Interviewer: The target is a phage head closure protein from Paracoccus: MAQRDQKSAGQLTKRAEFLKPFMEKDADGRVIQRYDLQFRSWAHVLPLRGGEQIMQARMAAKAPAIVTIRATPEAREITSEWRLRIGGIEYDLKEHPRESQDRAFLEMLVEA

The starting design is a 63-residue minibinder: SEAKEKVLKIFEKIYEKIYEVGDKLYKKFPEREEEIVKLHKYVMDQITKIKDFLEELIEELEQ

Modelled complex:
Amino acid sequence: MAQRDQKSAGQLTKRAEFLKPFMEKDADGRVIQRYDLQFRSWAHVLPLRGGEQIMQARMAAKAPAIVTIRATPEAREITSEWRLRIGGIEYDLKEHPRESQDRAFLEMLVEA
Amino acid sequence: SEAKEKVLKIFEKIYEKIYEVGDKLYKKFPEREEEIVKLHKYVMDQITKIKDFLEELIEELEQ
């Protein structure tokens, strides 16, 4: 059985910013979404399925990935409508975060 | 093993302190984000090397 090697607490080496949506109106009265920074967290990014090609290319921007952070109270507020930003790249969450097996971490599928 | 579990718990506490220090550095020096991220990664990598070495030693002693 393949061992996942990103569950170690020592692998949270990226800085992620988590952005919550809210609704506002623009100057024309149209309803738009705006994303506000809620908190920052240390994170690990694991590329999925296209990982070999992504790692070799190192420049694929829209590949899916699993992002892992600590399961803190503020992190538990994340829902699938949020976005996150790492290194100037914004990602959509593609699912509600799930707790890791030991419940110490939250894992979420994201896509740029 | 019980010894391996104790090592893991100690290192999880160490990692928690490292996260905390990084958060405080961001608060105090918000304009130096790249330096803080590099330092954080370096420290995390060094600590993980030590953890892995200790786990290997424990495995050898328990055989």

Where do they meet?

Designer: Two binder helices lie across the target's A9, G10, L12, T13, R15, W42 and R70. The first helix supplies Y15, E16, Y19, D23 and Y26, and the second supplies H40, K41 and M44. All structures and binding effects here are computed, not measured.

Interviewer: Round one is G22->A in the binder's first helix, where glycine grazes target W42. What happens?

Designer: Affinity is expected to fall sharply, and no reliable binding arrangement emerges. There may be too little room beside the tryptophan for a methyl group.

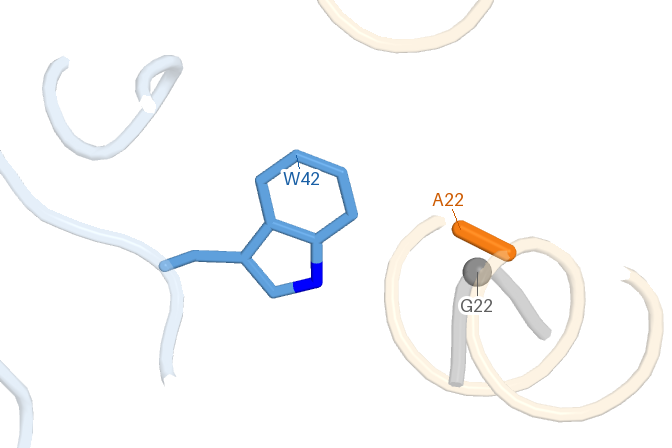
G22->A beside target W42, with old side chains gray, new ones orange and target residues blue. The close-ups each come from a single predicted structure, whose polar contacts are dashed; the description keeps to bonds found in a majority of the models.

Interviewer: Round two combines G22->M, D23->Q and H40->L. G22 borders target W42, while D23 hydrogen-bonds to that tryptophan and forms a salt bridge with target R15. H40 hydrogen-bonds to the target's L12 backbone and rests against its T13 and W42.

Designer: Together they are expected to reduce affinity greatly. The binder cannot be placed with confidence, and no single replacement can take the blame.

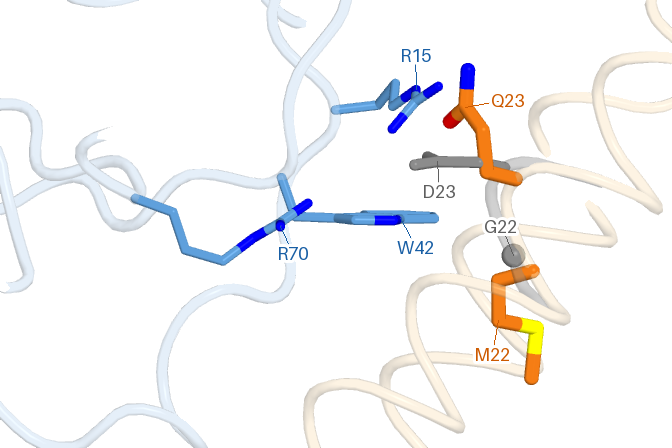
D23->Q and G22->M overlaid on the earlier pose, with target R15, W42 and R70.

Interviewer: Round three is Y26->I, replacing a ring that lies against target R15 and W42.

Designer: This is expected to enhance affinity, so it becomes the reference, the best design so far and the basis for further replacements. Isoleucine touches the same two residues. Its compact, branched shape may fit them better, though the contacts alone don't explain the gain.

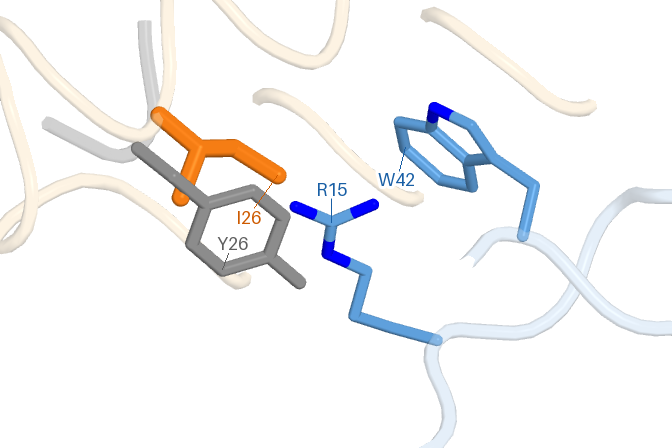
Y26->I with target R15 and W42.

Interviewer: With I26 in place, round four repeats G22->A at the edge of target W42.

Designer: Again, a large loss of affinity is predicted. This time alanine presses on W42, and the binder's Y19 backbone loses a hydrogen bond to that tryptophan. Glycine probably lets the ring approach the helix closely enough to make that bond.

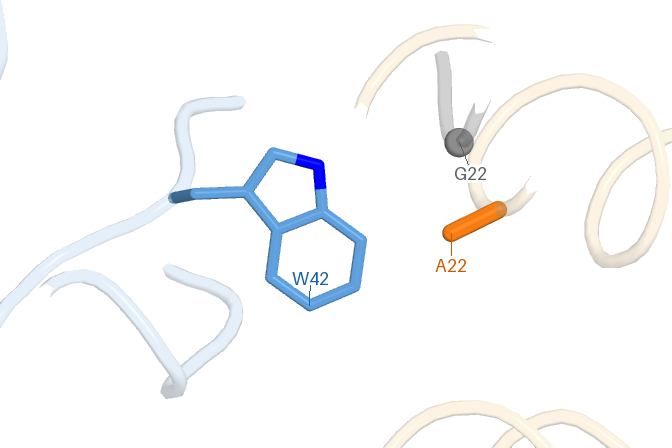
G22->A with target W42.

Interviewer: In round five, E16->T replaces a glutamate that forms a salt bridge with target R70.

Designer: That is expected to reduce affinity. Threonine only brushes R70, and a short, neutral side chain presumably cannot make up for the charge pair.

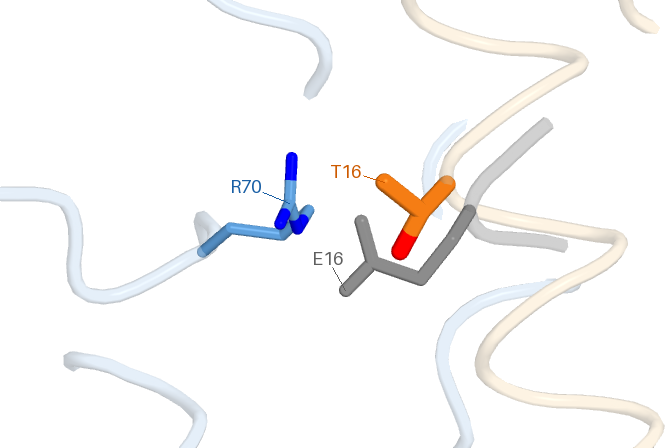
E16->T with target R70.

Interviewer: Round six brings K4->S, E16->Q and D23->G. K4 has no consistent target contact, while E16 pairs with target R70 and D23 engages target R15 and W42.

Designer: Predicted affinity drops steeply, with no dependable placement of the binder. Removing both acidic partners of the arginines is a plausible cause, but the three effects cannot be separated.

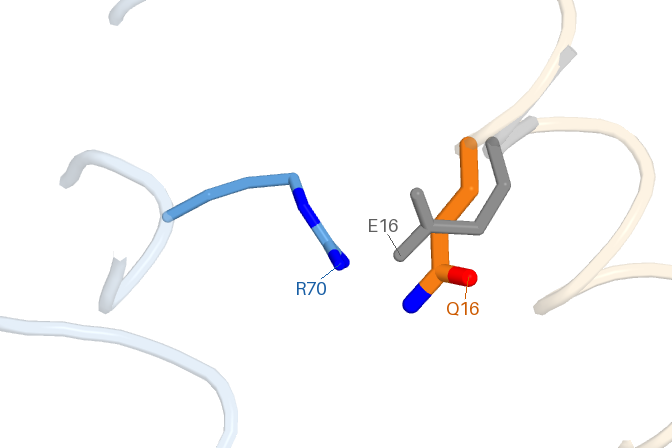
E16->Q overlaid on the earlier pose, with target R70.

Interviewer: Round seven is H40->F in the second helix. What comes of changing the histidine that bonds to the target's L12 backbone and touches its T13 and W42?

Designer: Affinity is expected to decline. Phenylalanine keeps only the W42 contact, and its ring has no nitrogen for the hydrogen bond, which likely matters. Binder Y19 gains packing with target A9 and a bond to the L12 backbone, but binder E12 comes near the similarly charged target D102.

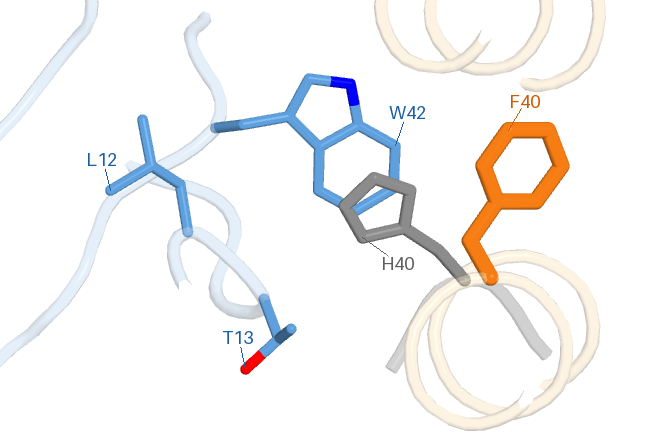
H40->F with target L12, T13 and W42.

Interviewer: Round eight is Y15->Q, where the binder's tyrosine covers target A9 and G10.

Designer: Expected affinity is essentially unchanged, so the reference stays. Glutamine just reaches G10, and binder M44 loses contact with target T13. The aromatic ring appears dispensable.

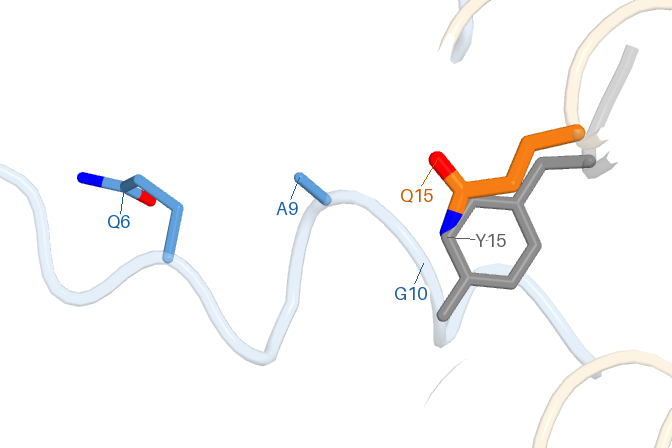
Y15->Q with target Q6, A9 and G10.

Interviewer: Round nine, H40->M, returns to the histidine against target L12, T13 and W42.

Designer: Methionine is expected to reduce affinity. It touches only W42, and the binder shifts. Binder Y19 gains a bond to the target's L12 backbone, but E16 loses its salt bridge to target R70, and E12 approaches target D102. Hydrophobic bulk, whether rigid or flexible, seems a poor substitute for histidine's hydrogen bond.

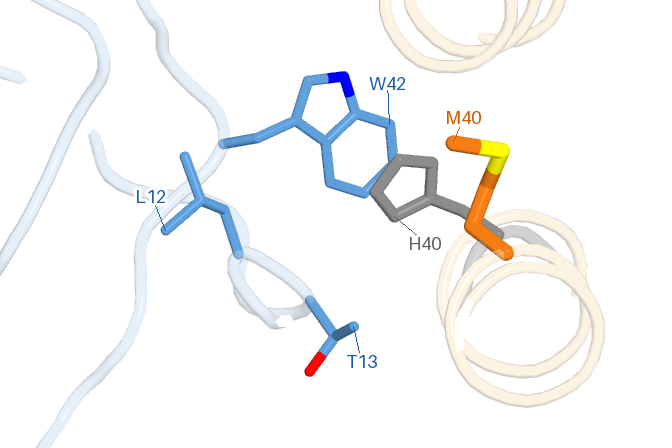
H40->M with target L12, T13 and W42.

Interviewer: Round ten is D23->E, lengthening the acid that engages target R15 and W42.

Designer: The prediction is a severe reduction in affinity, without a trustworthy binding arrangement. Since the charge is the same, the carboxylate's position probably matters.

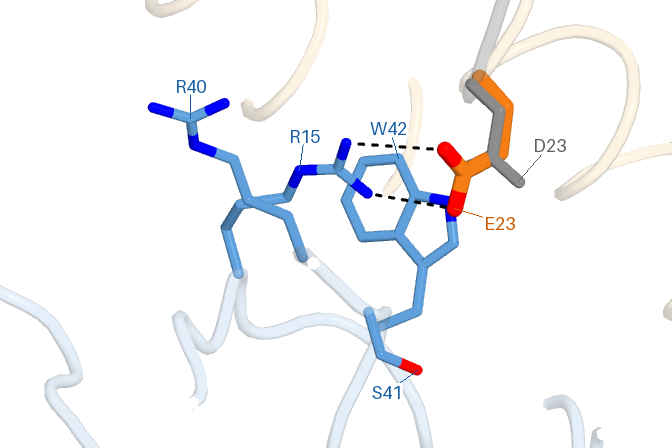
D23->E with target R15, R40, S41 and W42.

Interviewer: And round eleven, D23->L, beside those same two partners?

Designer: It too is expected to reduce affinity greatly, and the binder's placement is uncertain. Leucine branches like aspartate but offers neither charge nor a hydrogen-bond acceptor, so shape alone seems insufficient.

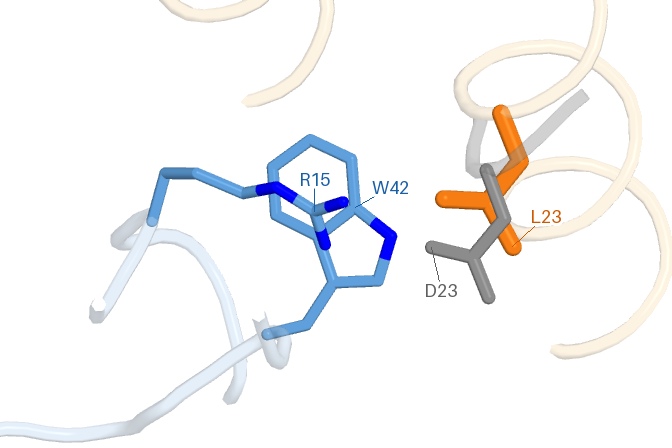
D23->L with target R15 and W42.

Interviewer: Round twelve, Y15->G, removes the side chain over target A9 and G10.

Designer: Lower affinity is expected. Glycine makes no lasting contact, although binder Y19 gains a bond to the target's L12 backbone. Since glutamine is tolerated, the cost may come from leaving this patch bare or from glycine loosening the helix.

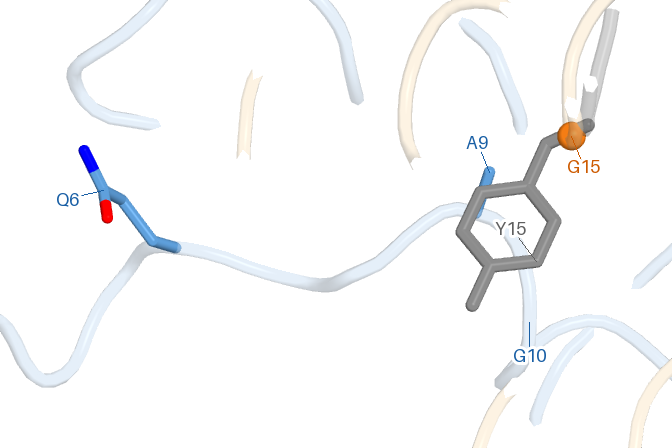
Y15->G with target Q6, A9 and G10.

Interviewer: Round thirteen puts Y15->L over that same patch.

Designer: Predicted affinity holds about level, and the reference keeps tyrosine. Leucine lightly touches target A9 and G10, suggesting that modest coverage by a helix-friendly residue is enough.

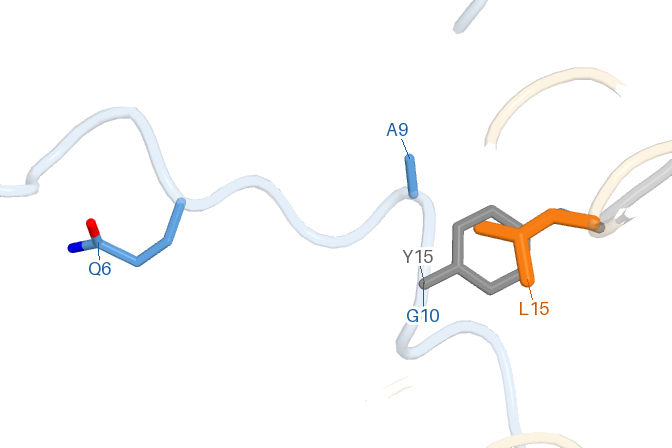
Y15->L with target Q6, A9 and G10.

Interviewer: Round fourteen is D23->N, turning the acidic partner of target R15 and W42 into an amide.

Designer: This is expected to reduce affinity. Asparagine hydrogen-bonds to both, but the salt bridge is gone. Having aspartate's length and some of its bonding may explain why it costs less than glutamate or leucine on this reference.

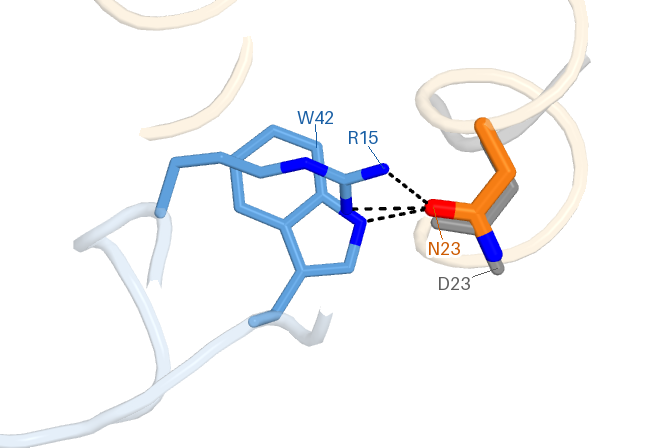
D23->N with target R15 and W42.

Interviewer: Round fifteen is L8->E, early in the first helix, where leucine rests on target Q6.

Designer: No appreciable change in affinity is predicted, and it isn't carried forward. Glutamate has no regular target contact, so the leucine's packing probably contributes little.

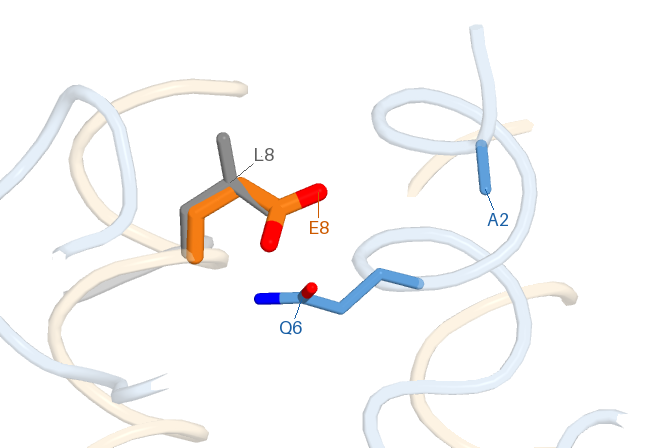
L8->E with target A2 and Q6.

Interviewer: Round sixteen, E33->D, shortens a second-helix acid that skims target R15.

Designer: Affinity is expected to decrease. Aspartate loses that light contact. Weaker attraction to the arginine or aspartate's lower helix propensity could be responsible, but so faint a contact settles little.

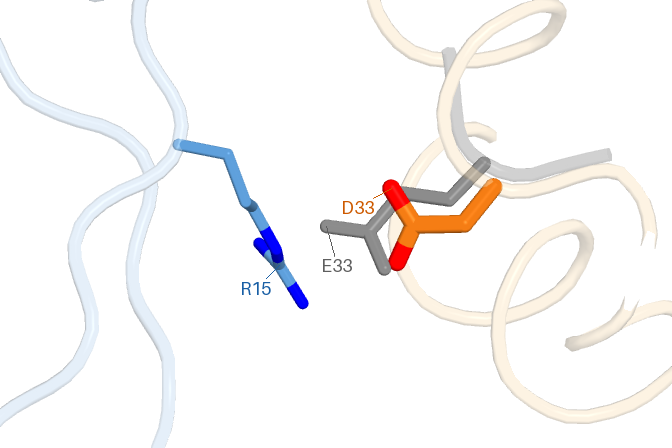
E33->D with target R15.

Interviewer: Round seventeen is K51->Q, farther along that helix, at a lysine with no persistent target contact.

Designer: It is expected to enhance affinity greatly, and Q51 joins I26 in the reference. Glutamine merely grazes target Q6, which doesn't explain so large a gain. Shedding a positive charge may help against an arginine-bearing site.

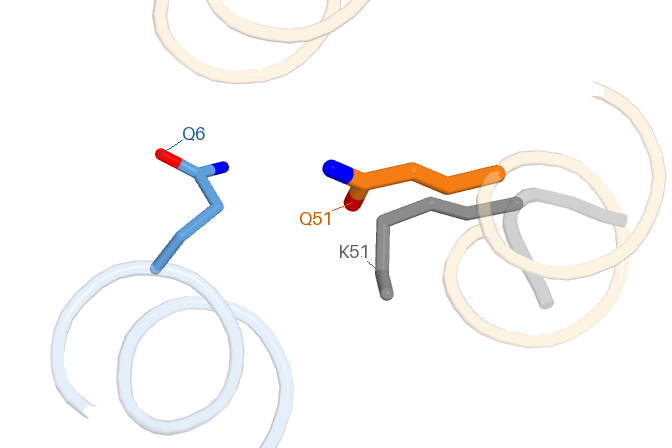
K51->Q with target Q6.

Interviewer: On this reference, round eighteen repeats D23->E, with aspartate still engaging target R15 and W42.

Designer: Reduced affinity is again expected, though less drastically. Glutamate keeps the R15 salt bridge but loses the W42 hydrogen bond. Its extra carbon apparently prevents it from serving both partners.

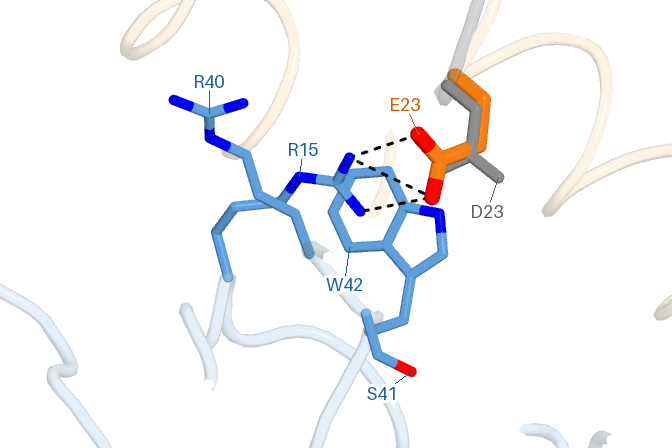
D23->E with target R15, R40, S41 and W42.

Interviewer: Round nineteen combines L8->M, E12->D and Y19->G. L8 rests on target Q6, which E12 brushes. Y19 lies against target L12, W42 and R70, hydrogen-bonds to the target's A9 backbone, and bonds through its own backbone to W42.

Designer: The combination is expected to enhance affinity and becomes the reference. M8 has no stable contact, G19 keeps only the backbone bond to W42, and D12 makes both a salt bridge and a backbone hydrogen bond with target R70. The binder shifts: its E16 trades the R70 salt bridge for packing, and its V37 meets target R15. Losing the bulky ring may allow this reseating, but no one replacement can be credited.

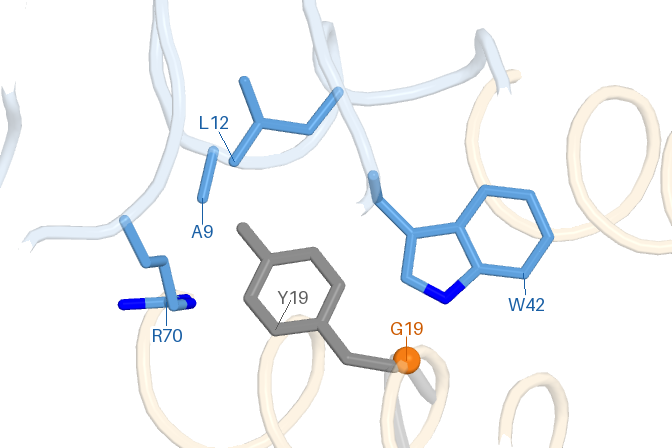
Y19->G with target A9, L12, W42 and R70.

Interviewer: Which design is best overall?

Designer: That one, with predicted affinity far above the start. It carries L8->M, E12->D, Y19->G, Y26->I and K51->Q: SEAKEKVMKIFDKIYEKIGEVGDKLIKKFPEREEEIVKLHKYVMDQITKIQDFLEELIEELEQ

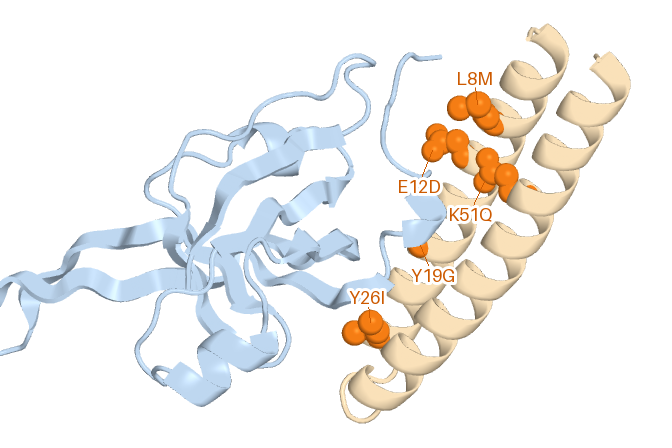
The final complex, with the target pale blue, the binder pale orange and side chains that differ from the start as orange spheres.

Interviewer: What does this target want from a binder?

Designer: The predictions favor a close fit around target W42, with acids for target R15 and R70. On the binder, that means glycine at 22 for clearance, aspartate at 23 to engage both R15 and W42, isoleucine at 26 to pack against them, and histidine at 40 to bond to the target's L12 backbone. The salt bridge to R70 comes from binder E16, or from D12 when accompanied by M8 and G19.

Binder V37, K41 and M44 complete the packing, and glutamine is favored over lysine at 51. Position 8 is tolerant, while 15 accepts tyrosine, leucine or glutamine. The predictions argue against adding bulk at 22, altering length or charge at 23, or using phenylalanine or methionine at 40, glycine at 15, threonine at 16 or aspartate at 33.